# Side-chain changes in a nanobody against a HEAT repeat protein

The target was a HEAT repeat domain-containing protein from Gammaproteobacteria, of which the sequence shown may be a single domain.

Target sequence: MSNCCSDPTEIPKLDPRELVREQTRHGDLQRELFTGDPEKLMLHELREASTYLRELAALRAHYDSVRLAAIALLDQPSASVVQRIIDKEPETEIGKAAATQLQKIQ

Starting nanobody, numbered sequentially along the chain: DVQLVESGGGLVQAGGSLGLSCAASGTIYKINSMGWYRQAPGKQREMVATSNSGGRTSYADSAKGRFTISRDNAKNTVYLQMNSLKPEDTAVYYCNYYALSSNYQILDYWGQGTQVTVSS

The predicted pose of the binder on its target:
Amino acid sequence: MSNCCSDPTEIPKLDPRELVREQTRHGDLQRELFTGDPEKLMLHELREASTYLRELAALRAHYDSVRLAAIALLDQPSASVVQRIIDKEPETEIGKAAATQLQKIQ
Amino acid sequence: DVQLVESGGGLVQAGGSLGLSCAASGTIYKINSMGWYRQAPGKQREMVATSNSGGRTSYADSAKGRFTISRDNAKNTVYLQMNSLKPEDTAVYYCNYYALSSNYQILDYWGQGTQVTVSS
Repeated sequence: MSNCCSDPTEIPKLDPRELVREQTRHGDLQRELFTGDPEKLMLHELREASTYLRELAALRAHYDSVRLAAIALLDQPSASVVQRIIDKEPETEIGKAAATQLQKIQ
Repeated sequence: DVQLVESGGGLVQAGGSLGLSCAASGTIYKINSMGWYRQAPGKQREMVATSNSGGRTSYADSAKGRFTISRDNAKNTVYLQMNSLKPEDTAVYYCNYYALSSNYQILDYWGQGTQVTVSS
């Protein structure tokens, strides 16, 4: 019997040491990605962020506009994260954006 | 789909001030960020200052305390006030319009650049 996870609400938990390290490097950006007002989203800061932080934003940001921006900036090393988003919520705006992004990075 | 018109720039003595502006026209996206980058001869282009449509700003360390970015959302125009200019600020300054399109793609538009020269 397959234990393959297809629950679209499943979200990976961060290792506490990784979270502290990312907060130290990107404190203000990390705060905006999880709880920030979409009108205050800094696309330039997202472009400059680490791949790990962009993946975190794509998976867990509070606002869909932040998730969409992060997804649009994911590249080849993040293909498995993009696929995971597609698998979790294929019929949503987020899932459709992830599908489009996967085609661009392949 | 987005056109950027830069103005300002020129020659100024060290310690002086200069203002740049950049107006965006055409298709304007709700989620966008405008900003200024610069490139000196033989160096990589670097971020100077950015401002999003919601008023959040960011500055390179080299610009903090001397440069101020501001934005007029009604005109889709961003301004860079540069004070206490130094010869090392000499560069071509580029306006950047960075946006998320309605079909979830990053859009990255650049101005033609304006020369800023700071004499000692």

All structures and binding outcomes described here are computational predictions, with each outcome judged from a predicted complex and nothing measured, so whether any design really binds is unknown.

## 1. Glycine in place of Leu100

Per the model, glycine in place of Leu100 probably lowered affinity for the target. Leu100 sat in CDR3 of the binder, where its side chain rested against Ala69 of the target. The placement of Gly100 was too uncertain for its contacts to be read. Glycine has no side chain, so the likely cost was the greasy contact with Ala69. Leu100 was kept.

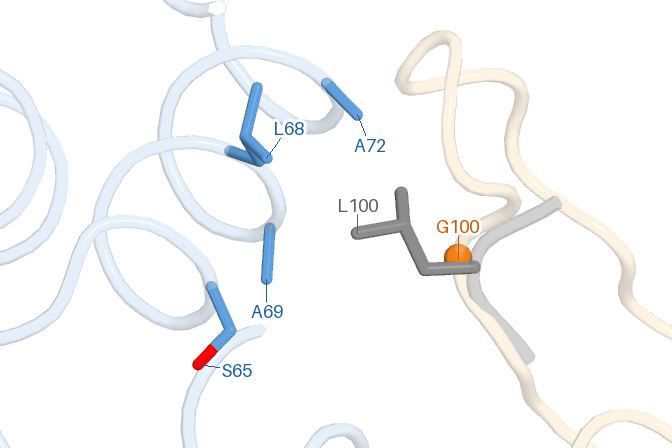
Glycine (orange) in place of the binder's Leu100 (gray), laid onto the earlier design's pose, with target residues Ser65, Leu68, Ala69 and Ala72 in blue. Dashes in these pictures mark polar contacts in a single prediction; some don't hold up in repeat predictions, and the text doesn't count them.

## 2. Lysine in place of Tyr98

The mutant with lysine in place of Tyr98 was predicted to be a weaker hit than the running best, which was still the starting design. Tyr98, in CDR3, lay against Leu43, His44 and Arg47 of the target. The model gave no reliable position for Lys98. Lysine carries a positive charge, as does the target's Arg47, so repulsion between them may have contributed. Tyr98 stayed.

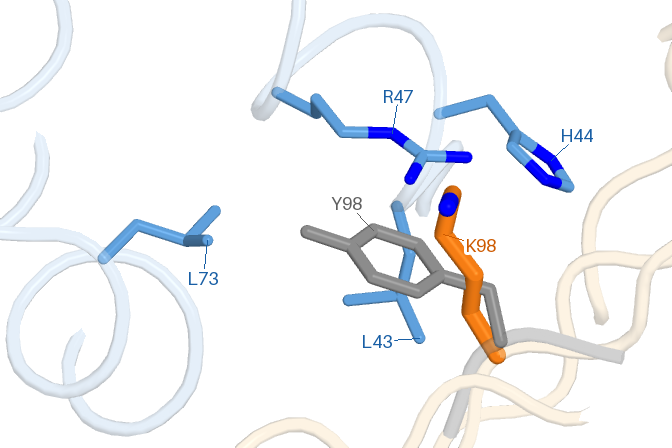
Lysine in place of the binder's Tyr98, laid onto the earlier design's pose, with target residues Leu43, His44, Arg47 and Leu73.

## 3. Serine in place of Asp108

Bottom line on serine in place of Asp108: poorer predicted binding. Asp108, near the end of CDR3, formed a salt bridge with the target's Arg47. The contacts of Ser108 could not be assigned with confidence, but serine is uncharged and cannot form a salt bridge. Losing that charge pairing is the probable reason for the result. The running best kept Asp108.

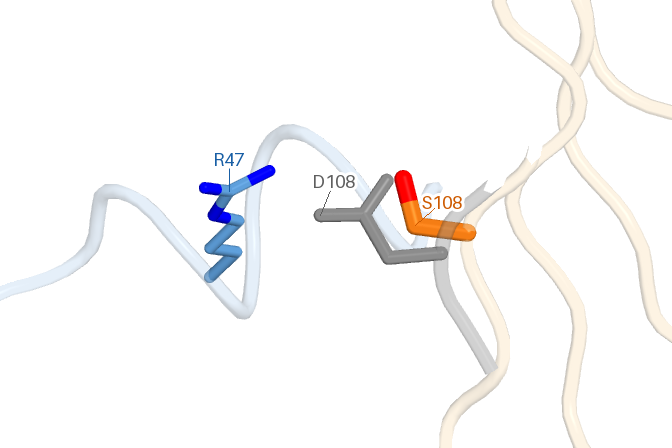
Serine in place of the binder's Asp108, with target residue Arg47.

## 4. Tyrosine in place of Ser51

Judged against the running best, tyrosine in place of Ser51 was expected to confer diminished binding to the target. Ser51, in CDR2, was a marginal residue that only grazed Met42 of the target. Tyr51 could not be placed reliably. Tyrosine is far bulkier than serine and may have been hard to accommodate, but the contacts did not show this directly. The change was not carried forward.

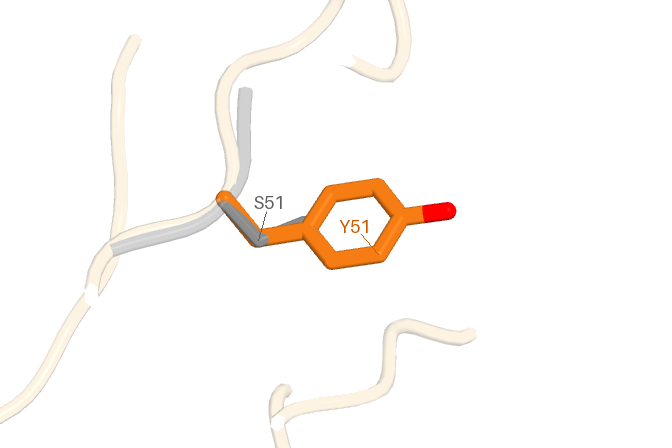
Tyrosine in place of the binder's Ser51, laid onto the earlier design's pose, with no target residue close enough to be drawn.

## 5. Serine in place of Arg56

Per the model, serine in place of Arg56 probably lowered affinity for the target. Arg56, in CDR2, touched Glu32 and Met42 of the target and made salt bridges with Glu32 and Glu45. No trustworthy contacts were available for Ser56. Serine is short and neutral, so it could neither pair with those acidic residues nor reach as far as arginine, which plausibly explains the loss. Arg56 was retained.

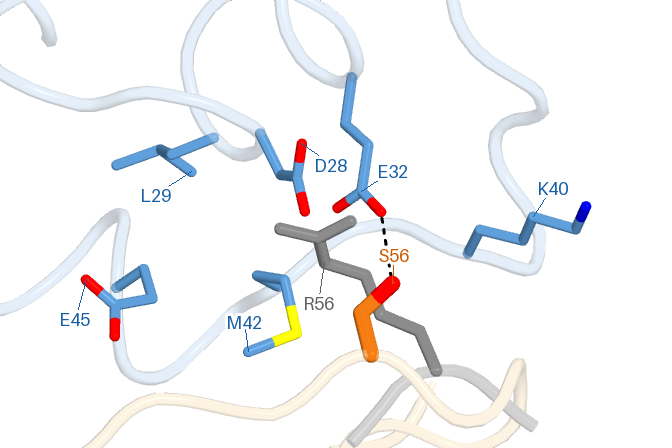
Serine in place of the binder's Arg56, with target residues Asp28, Leu29, Glu32, Lys40, Met42 and Glu45.

## 6. Arginine in place of Ile106

The mutant with arginine in place of Ile106 was predicted to be a weaker hit than the running best. Ile106, in CDR3, was lodged against Ala72 and Leu73, a nonpolar part of the target. The pose of Arg106 was not dependable. A charged side chain is poorly matched to such greasy neighbors, and this mismatch probably mattered. Ile106 remained in place.

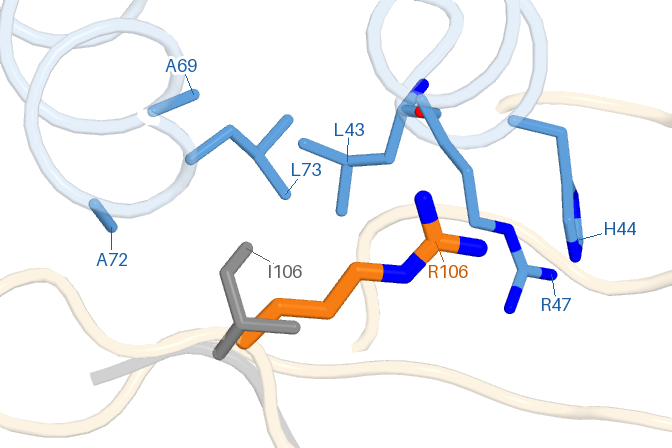
Arginine in place of the binder's Ile106, laid onto the earlier design's pose, with target residues Leu43, His44, Arg47, Ala69, Ala72 and Leu73.

## 7. Threonine in place of Ser33

Bottom line on threonine in place of Ser33: improved predicted binding. Ser33, in CDR1, contacted the target's His44 and hydrogen-bonded to it. Thr33 instead hydrogen-bonded to the backbone of Leu43. Elsewhere, Tyr37 of the binder no longer touched His44, and Asn96 lost its hydrogen bonds to His44 and Arg47. The gain therefore came despite several losses. Threonine keeps serine's hydroxyl and adds a methyl group, which may have favored the new arrangement. Thr33 was carried into the running best.

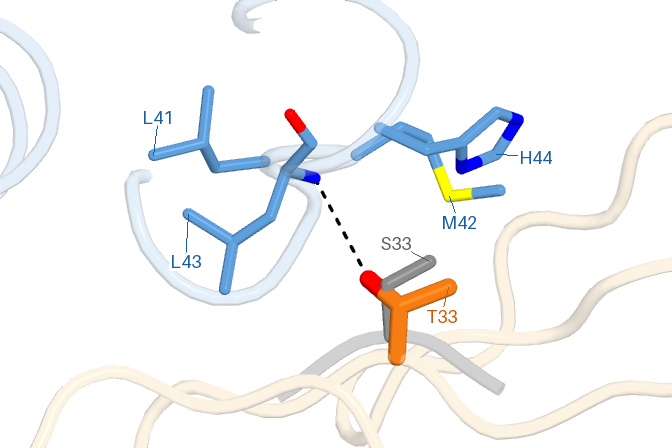
Threonine in place of the binder's Ser33, with target residues Leu41, Met42, Leu43 and His44.

## 8. Phenylalanine in place of Arg56

Judged against the running best, now with Thr33, phenylalanine in place of Arg56 was expected to confer no clear change in binding to the target. Arg56 touched Met42 and formed a salt bridge with Glu45. Phe56 lay against Glu39 and Lys40 instead. Around it, the binder's Lys30 lost its contact with Glu39, Asn52 lost its contact with Lys40, and a backbone hydrogen bond between Gly54 and Glu39 disappeared. Phenylalanine cannot form a salt bridge, but its large surface may have offset part of that loss. Arg56 was kept.

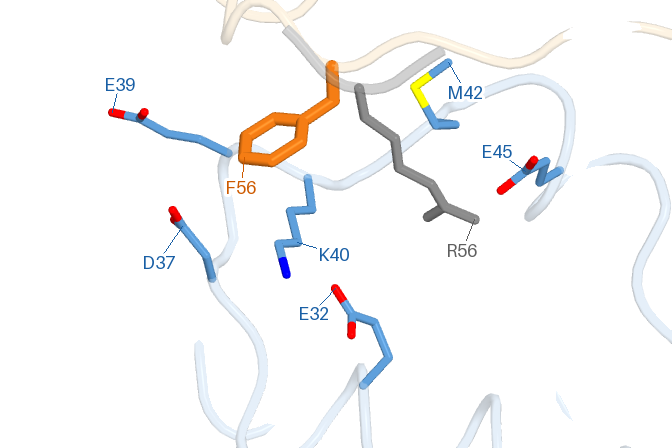
Phenylalanine in place of the binder's Arg56, with target residues Glu32, Asp37, Glu39, Lys40, Met42 and Glu45.

## 9. Alanine in place of Thr33

Per the model, alanine in place of Thr33 probably lowered affinity for the target, and by a large margin. Thr33 had been hydrogen-bonding to the backbone of Leu43. The model was unsure where Ala33 sat, but alanine has no hydroxyl and so could not make that bond through its side chain. This is the simplest explanation for the steep drop. Thr33 was retained.

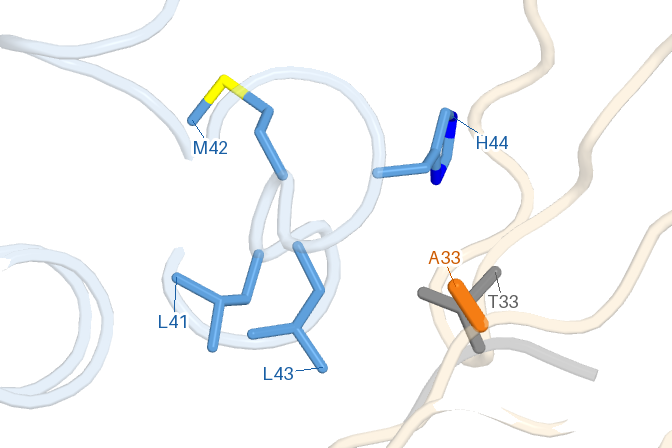
Alanine in place of the binder's Thr33, with target residues Leu41, Met42, Leu43 and His44.

## 10. Phenylalanine in place of Leu100

The mutant with phenylalanine in place of Leu100 was predicted to be a far weaker hit than the running best. In this version of the binder, Leu100 nestled against Leu68 and Ala69 of the target. Phe100 had no well-defined position. Since phenylalanine is also nonpolar, greasiness alone cannot account for the result; its larger, rigid ring may have fitted badly where leucine had sat. Leu100 stayed.

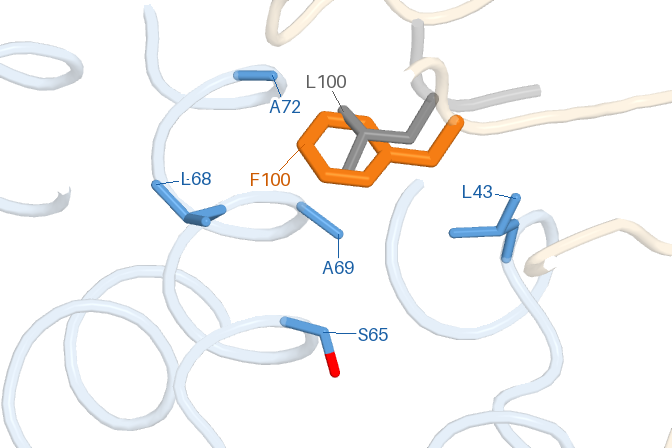
Phenylalanine in place of the binder's Leu100, with target residues Leu43, Ser65, Leu68, Ala69 and Ala72.

## 11. Asparagine in place of Tyr98

Bottom line on asparagine in place of Tyr98: poorer predicted binding. Tyr98 had touched Leu43, His44 and Arg47, whereas Asn98 reached only Leu43. The surrounding CDR1 residues shifted too: Ile31 moved from Leu43 to Pro38, and Thr33 gained a contact with Met42 but gave up its hydrogen bond to the backbone of Leu43. Asparagine is small and polar, a likely poor partner for Leu43. The running best kept Tyr98.

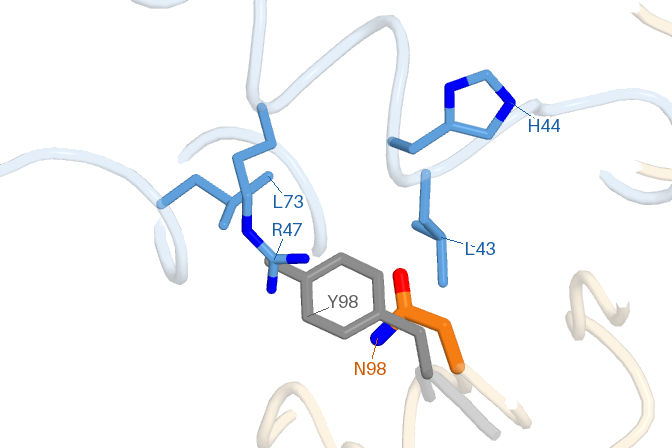
Asparagine in place of the binder's Tyr98, with target residues Leu43, His44, Arg47 and Leu73.

## 12. Phenylalanine in place of Tyr98

Judged against the running best, phenylalanine in place of Tyr98 was expected to confer diminished binding to the target. Phe98 touched the same residues as Tyr98, namely Leu43, His44 and Arg47, and the binder's Asp108 gained a salt bridge with Arg47. On contacts alone, the mutant should not have suffered, so the contacts do not explain the result. Tyr98 was retained.

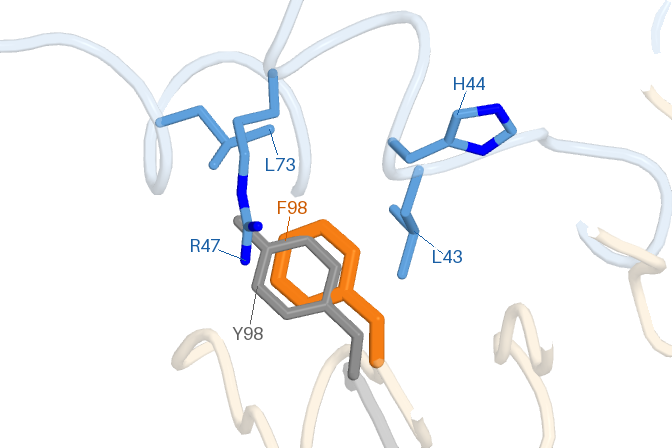
Phenylalanine in place of the binder's Tyr98, with target residues Leu43, His44, Arg47 and Leu73.

## 13. Isoleucine in place of Tyr98

Per the model, isoleucine in place of Tyr98 probably boosted affinity for the target. Ile98 kept the contacts with Leu43 and Arg47 but left His44. Elsewhere in the binder, Tyr37 gained a hydrogen bond to Glu48, Asn96 gained one to Arg47, and Asp108 formed a salt bridge with Arg47. Against this, the backbone hydrogen bond between Gly54 and Glu39 was lost, as was the salt bridge between Arg56 and Glu45. A compact, nonpolar side chain may suit Leu43 while leaving room for polar neighbors. Ile98 joined Thr33 in the running best.

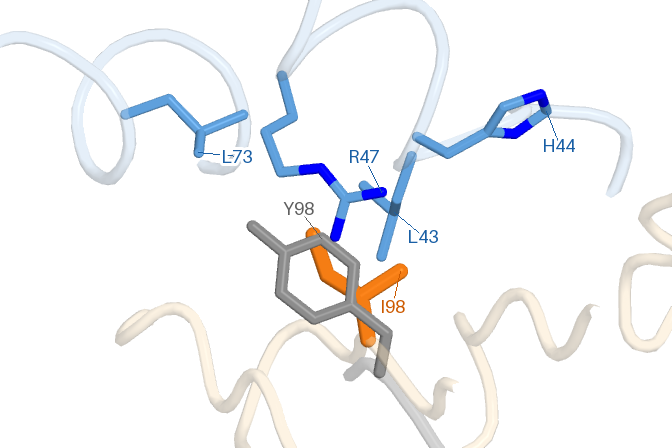
Isoleucine in place of the binder's Tyr98, with target residues Leu43, His44, Arg47 and Leu73.

## 14. Valine in place of Ala99

The mutant with valine in place of Ala99 was predicted to be a far weaker hit than the running best. Ala99, in CDR3, made only a glancing contact with Leu43 of the target, and Val99 did the same. No other contact change was seen. Valine is somewhat larger than alanine, but nothing in the contacts accounts for so large a drop. Ala99 was kept.

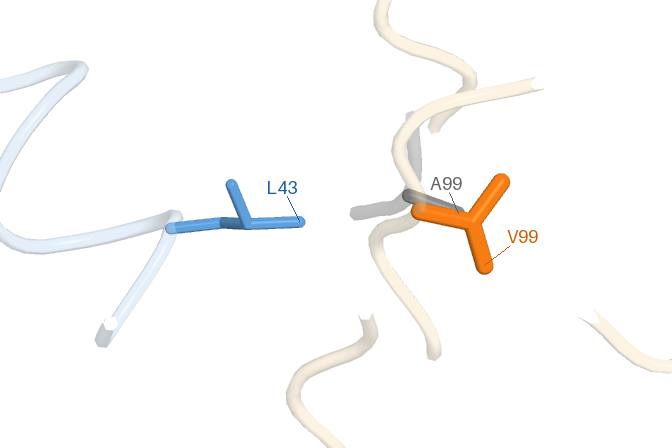
Valine in place of the binder's Ala99, with target residue Leu43.

## 15. Alanine in place of Thr33, with Ile98 present

Bottom line on alanine in place of Thr33 in this newer background: much poorer predicted binding. Thr33 now touched His44 as well as hydrogen-bonding to the backbone of Leu43. Ala33 kept the contact with His44 but lost the hydrogen bond. Asn96 gained a hydrogen bond to His44, and Ile98 gained a contact with it, while Thr50 lost its own hydrogen bond to that residue. The missing hydroxyl again offers the plainest reason. Thr33 remained.

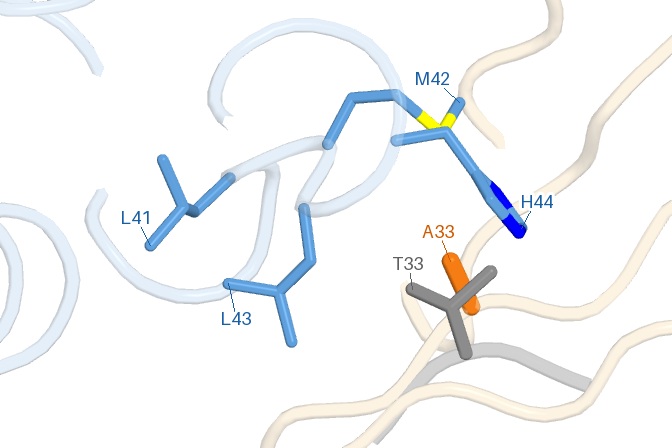
Alanine in place of the binder's Thr33, with target residues Leu41, Met42, Leu43 and His44.

## 16. Methionine in place of Ile106

Judged against the running best, methionine in place of Ile106 was expected to confer diminished binding to the target. Ile106 touched Ala72 and Leu73. Met106 kept those contacts and added Leu43 and Ala69, and Arg56 gained a contact with Glu32. Broader contact did not bring a better prediction. Methionine is nonpolar but more flexible than isoleucine, and holding it in place may have carried a cost. Ile106 was retained.

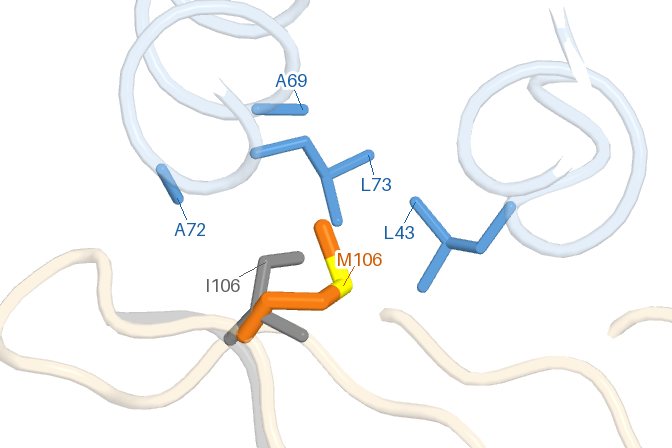
Methionine in place of the binder's Ile106, with target residues Leu43, Ala69, Ala72 and Leu73.

## 17. Glutamine in place of Ile98

Per the model, glutamine in place of Ile98 probably lowered affinity for the target substantially. Ile98 had touched Leu43 and Arg47. Gln98 touched Leu43 and His44 and hydrogen-bonded to the backbone of His44. Thr33 exchanged His44 for Met42, and Tyr37 lost its hydrogen bonds to Arg47 and Glu48. The Gly54 backbone hydrogen bond with Glu39 and the salt bridge between Arg56 and Glu45 returned, evidently without compensating. Glutamine's polarity was probably ill suited to Leu43. Ile98 stayed.

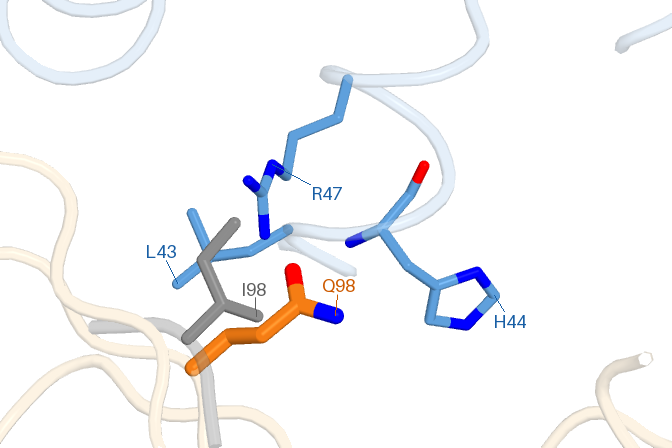
Glutamine in place of the binder's Ile98, with target residues Leu43, His44 and Arg47.

## 18. Leucine in place of Ile31

The mutant with leucine in place of Ile31 was predicted to be a stronger hit than the running best. Ile31, in CDR1, had rested against the target's Leu43. Leu31 kept that contact and added Leu41. The side chains are equally greasy but differently branched, and leucine's shape probably let it cover more of this nonpolar patch. Leu31 was carried forward alongside Thr33 and Ile98.

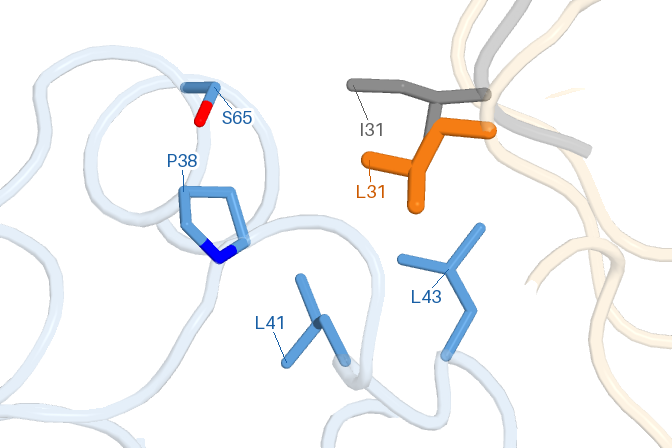
Leucine in place of the binder's Ile31, with target residues Pro38, Leu41, Leu43 and Ser65.

## 19. Threonine in place of Ser58

Bottom line on threonine in place of Ser58: predicted binding essentially unaffected. Ser58, in CDR2, made only faint contact with Met42, His44 and Glu45. Thr58 formed a hydrogen bond to His44, yet this brought no clear benefit. A polar contact at the edge of the interface may simply have added little. Ser58 was kept.

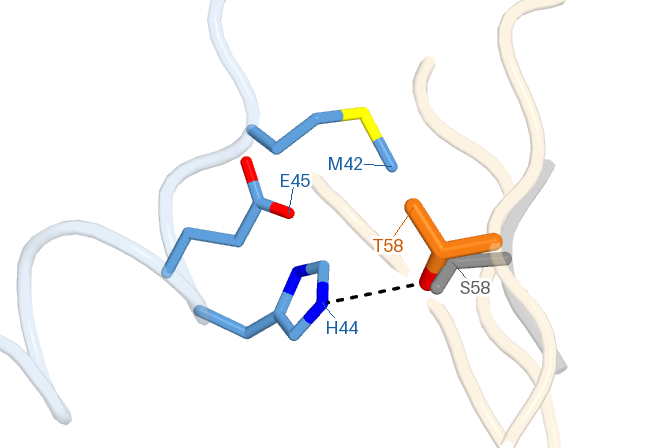
Threonine in place of the binder's Ser58, with target residues Met42, His44 and Glu45.

## Final design

The best design carried leucine in place of Ile31, threonine in place of Ser33 and isoleucine in place of Tyr98. It was predicted to be a far stronger hit than the starting nanobody, and its interface was modelled with confidence.

Final nanobody: DVQLVESGGGLVQAGGSLGLSCAASGTIYKLNTMGWYRQAPGKQREMVATSNSGGRTSYADSAKGRFTISRDNAKNTVYLQMNSLKPEDTAVYYCNYIALSSNYQILDYWGQGTQVTVSS

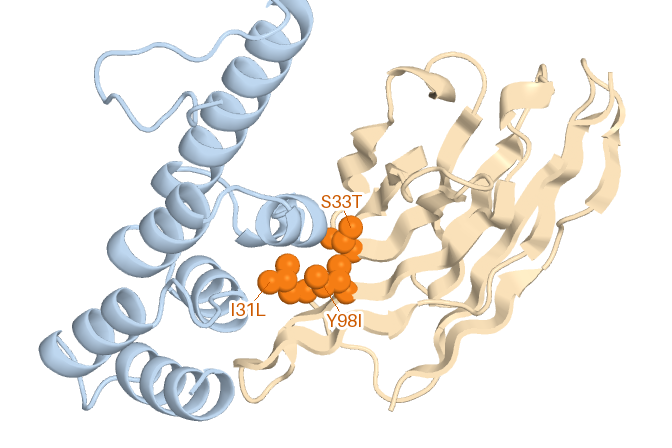
The whole final complex, with the target in pale blue, the binder in pale orange and the side chains that differ from the start as orange spheres.

## What this target wants from a binder

The predictions favored nonpolar side chains of the right shape over the target's greasy surface. At binder position 31, leucine, touching Leu41 and Leu43, was preferred to isoleucine. At position 98, beside Leu43 and Arg47, isoleucine was preferred to tyrosine. Lysine, asparagine and phenylalanine fell below tyrosine there, and glutamine fell far below isoleucine, so both polarity and aromatic bulk are best avoided. Leucine at position 100, against Leu68 and Ala69, outperformed both glycine and phenylalanine. Isoleucine at position 106, against Ala72 and Leu73, outperformed arginine and methionine, so greasiness alone was not enough.

Polar groups mattered where they had a defined partner. Position 33 favored threonine, which hydrogen-bonded to the backbone of Leu43; serine was weaker, and alanine was far worse than threonine in each background tried. At position 108, the predictions favored an acidic residue facing Arg47 over serine. Position 56 was less clear-cut: arginine, which pairs with acidic residues on the target, was preferred to serine, but phenylalanine was about as good when tried in a different background. A side chain with reach may therefore matter there as much as charge.

Near the edges, there was little to gain and sometimes much to lose. Tyrosine at position 51 and valine at position 99 were both disfavored, the latter strongly and without a visible cause, so small residues are the safer choice. Serine and threonine were about equal at position 58. Lys30, Tyr37, Thr50, Asn52, Asn96 and Tyr104 also contacted the target in the final model, through Glu39, His44, Arg47 and Glu93 among others, but none was varied, so their importance is only suggested by their contacts.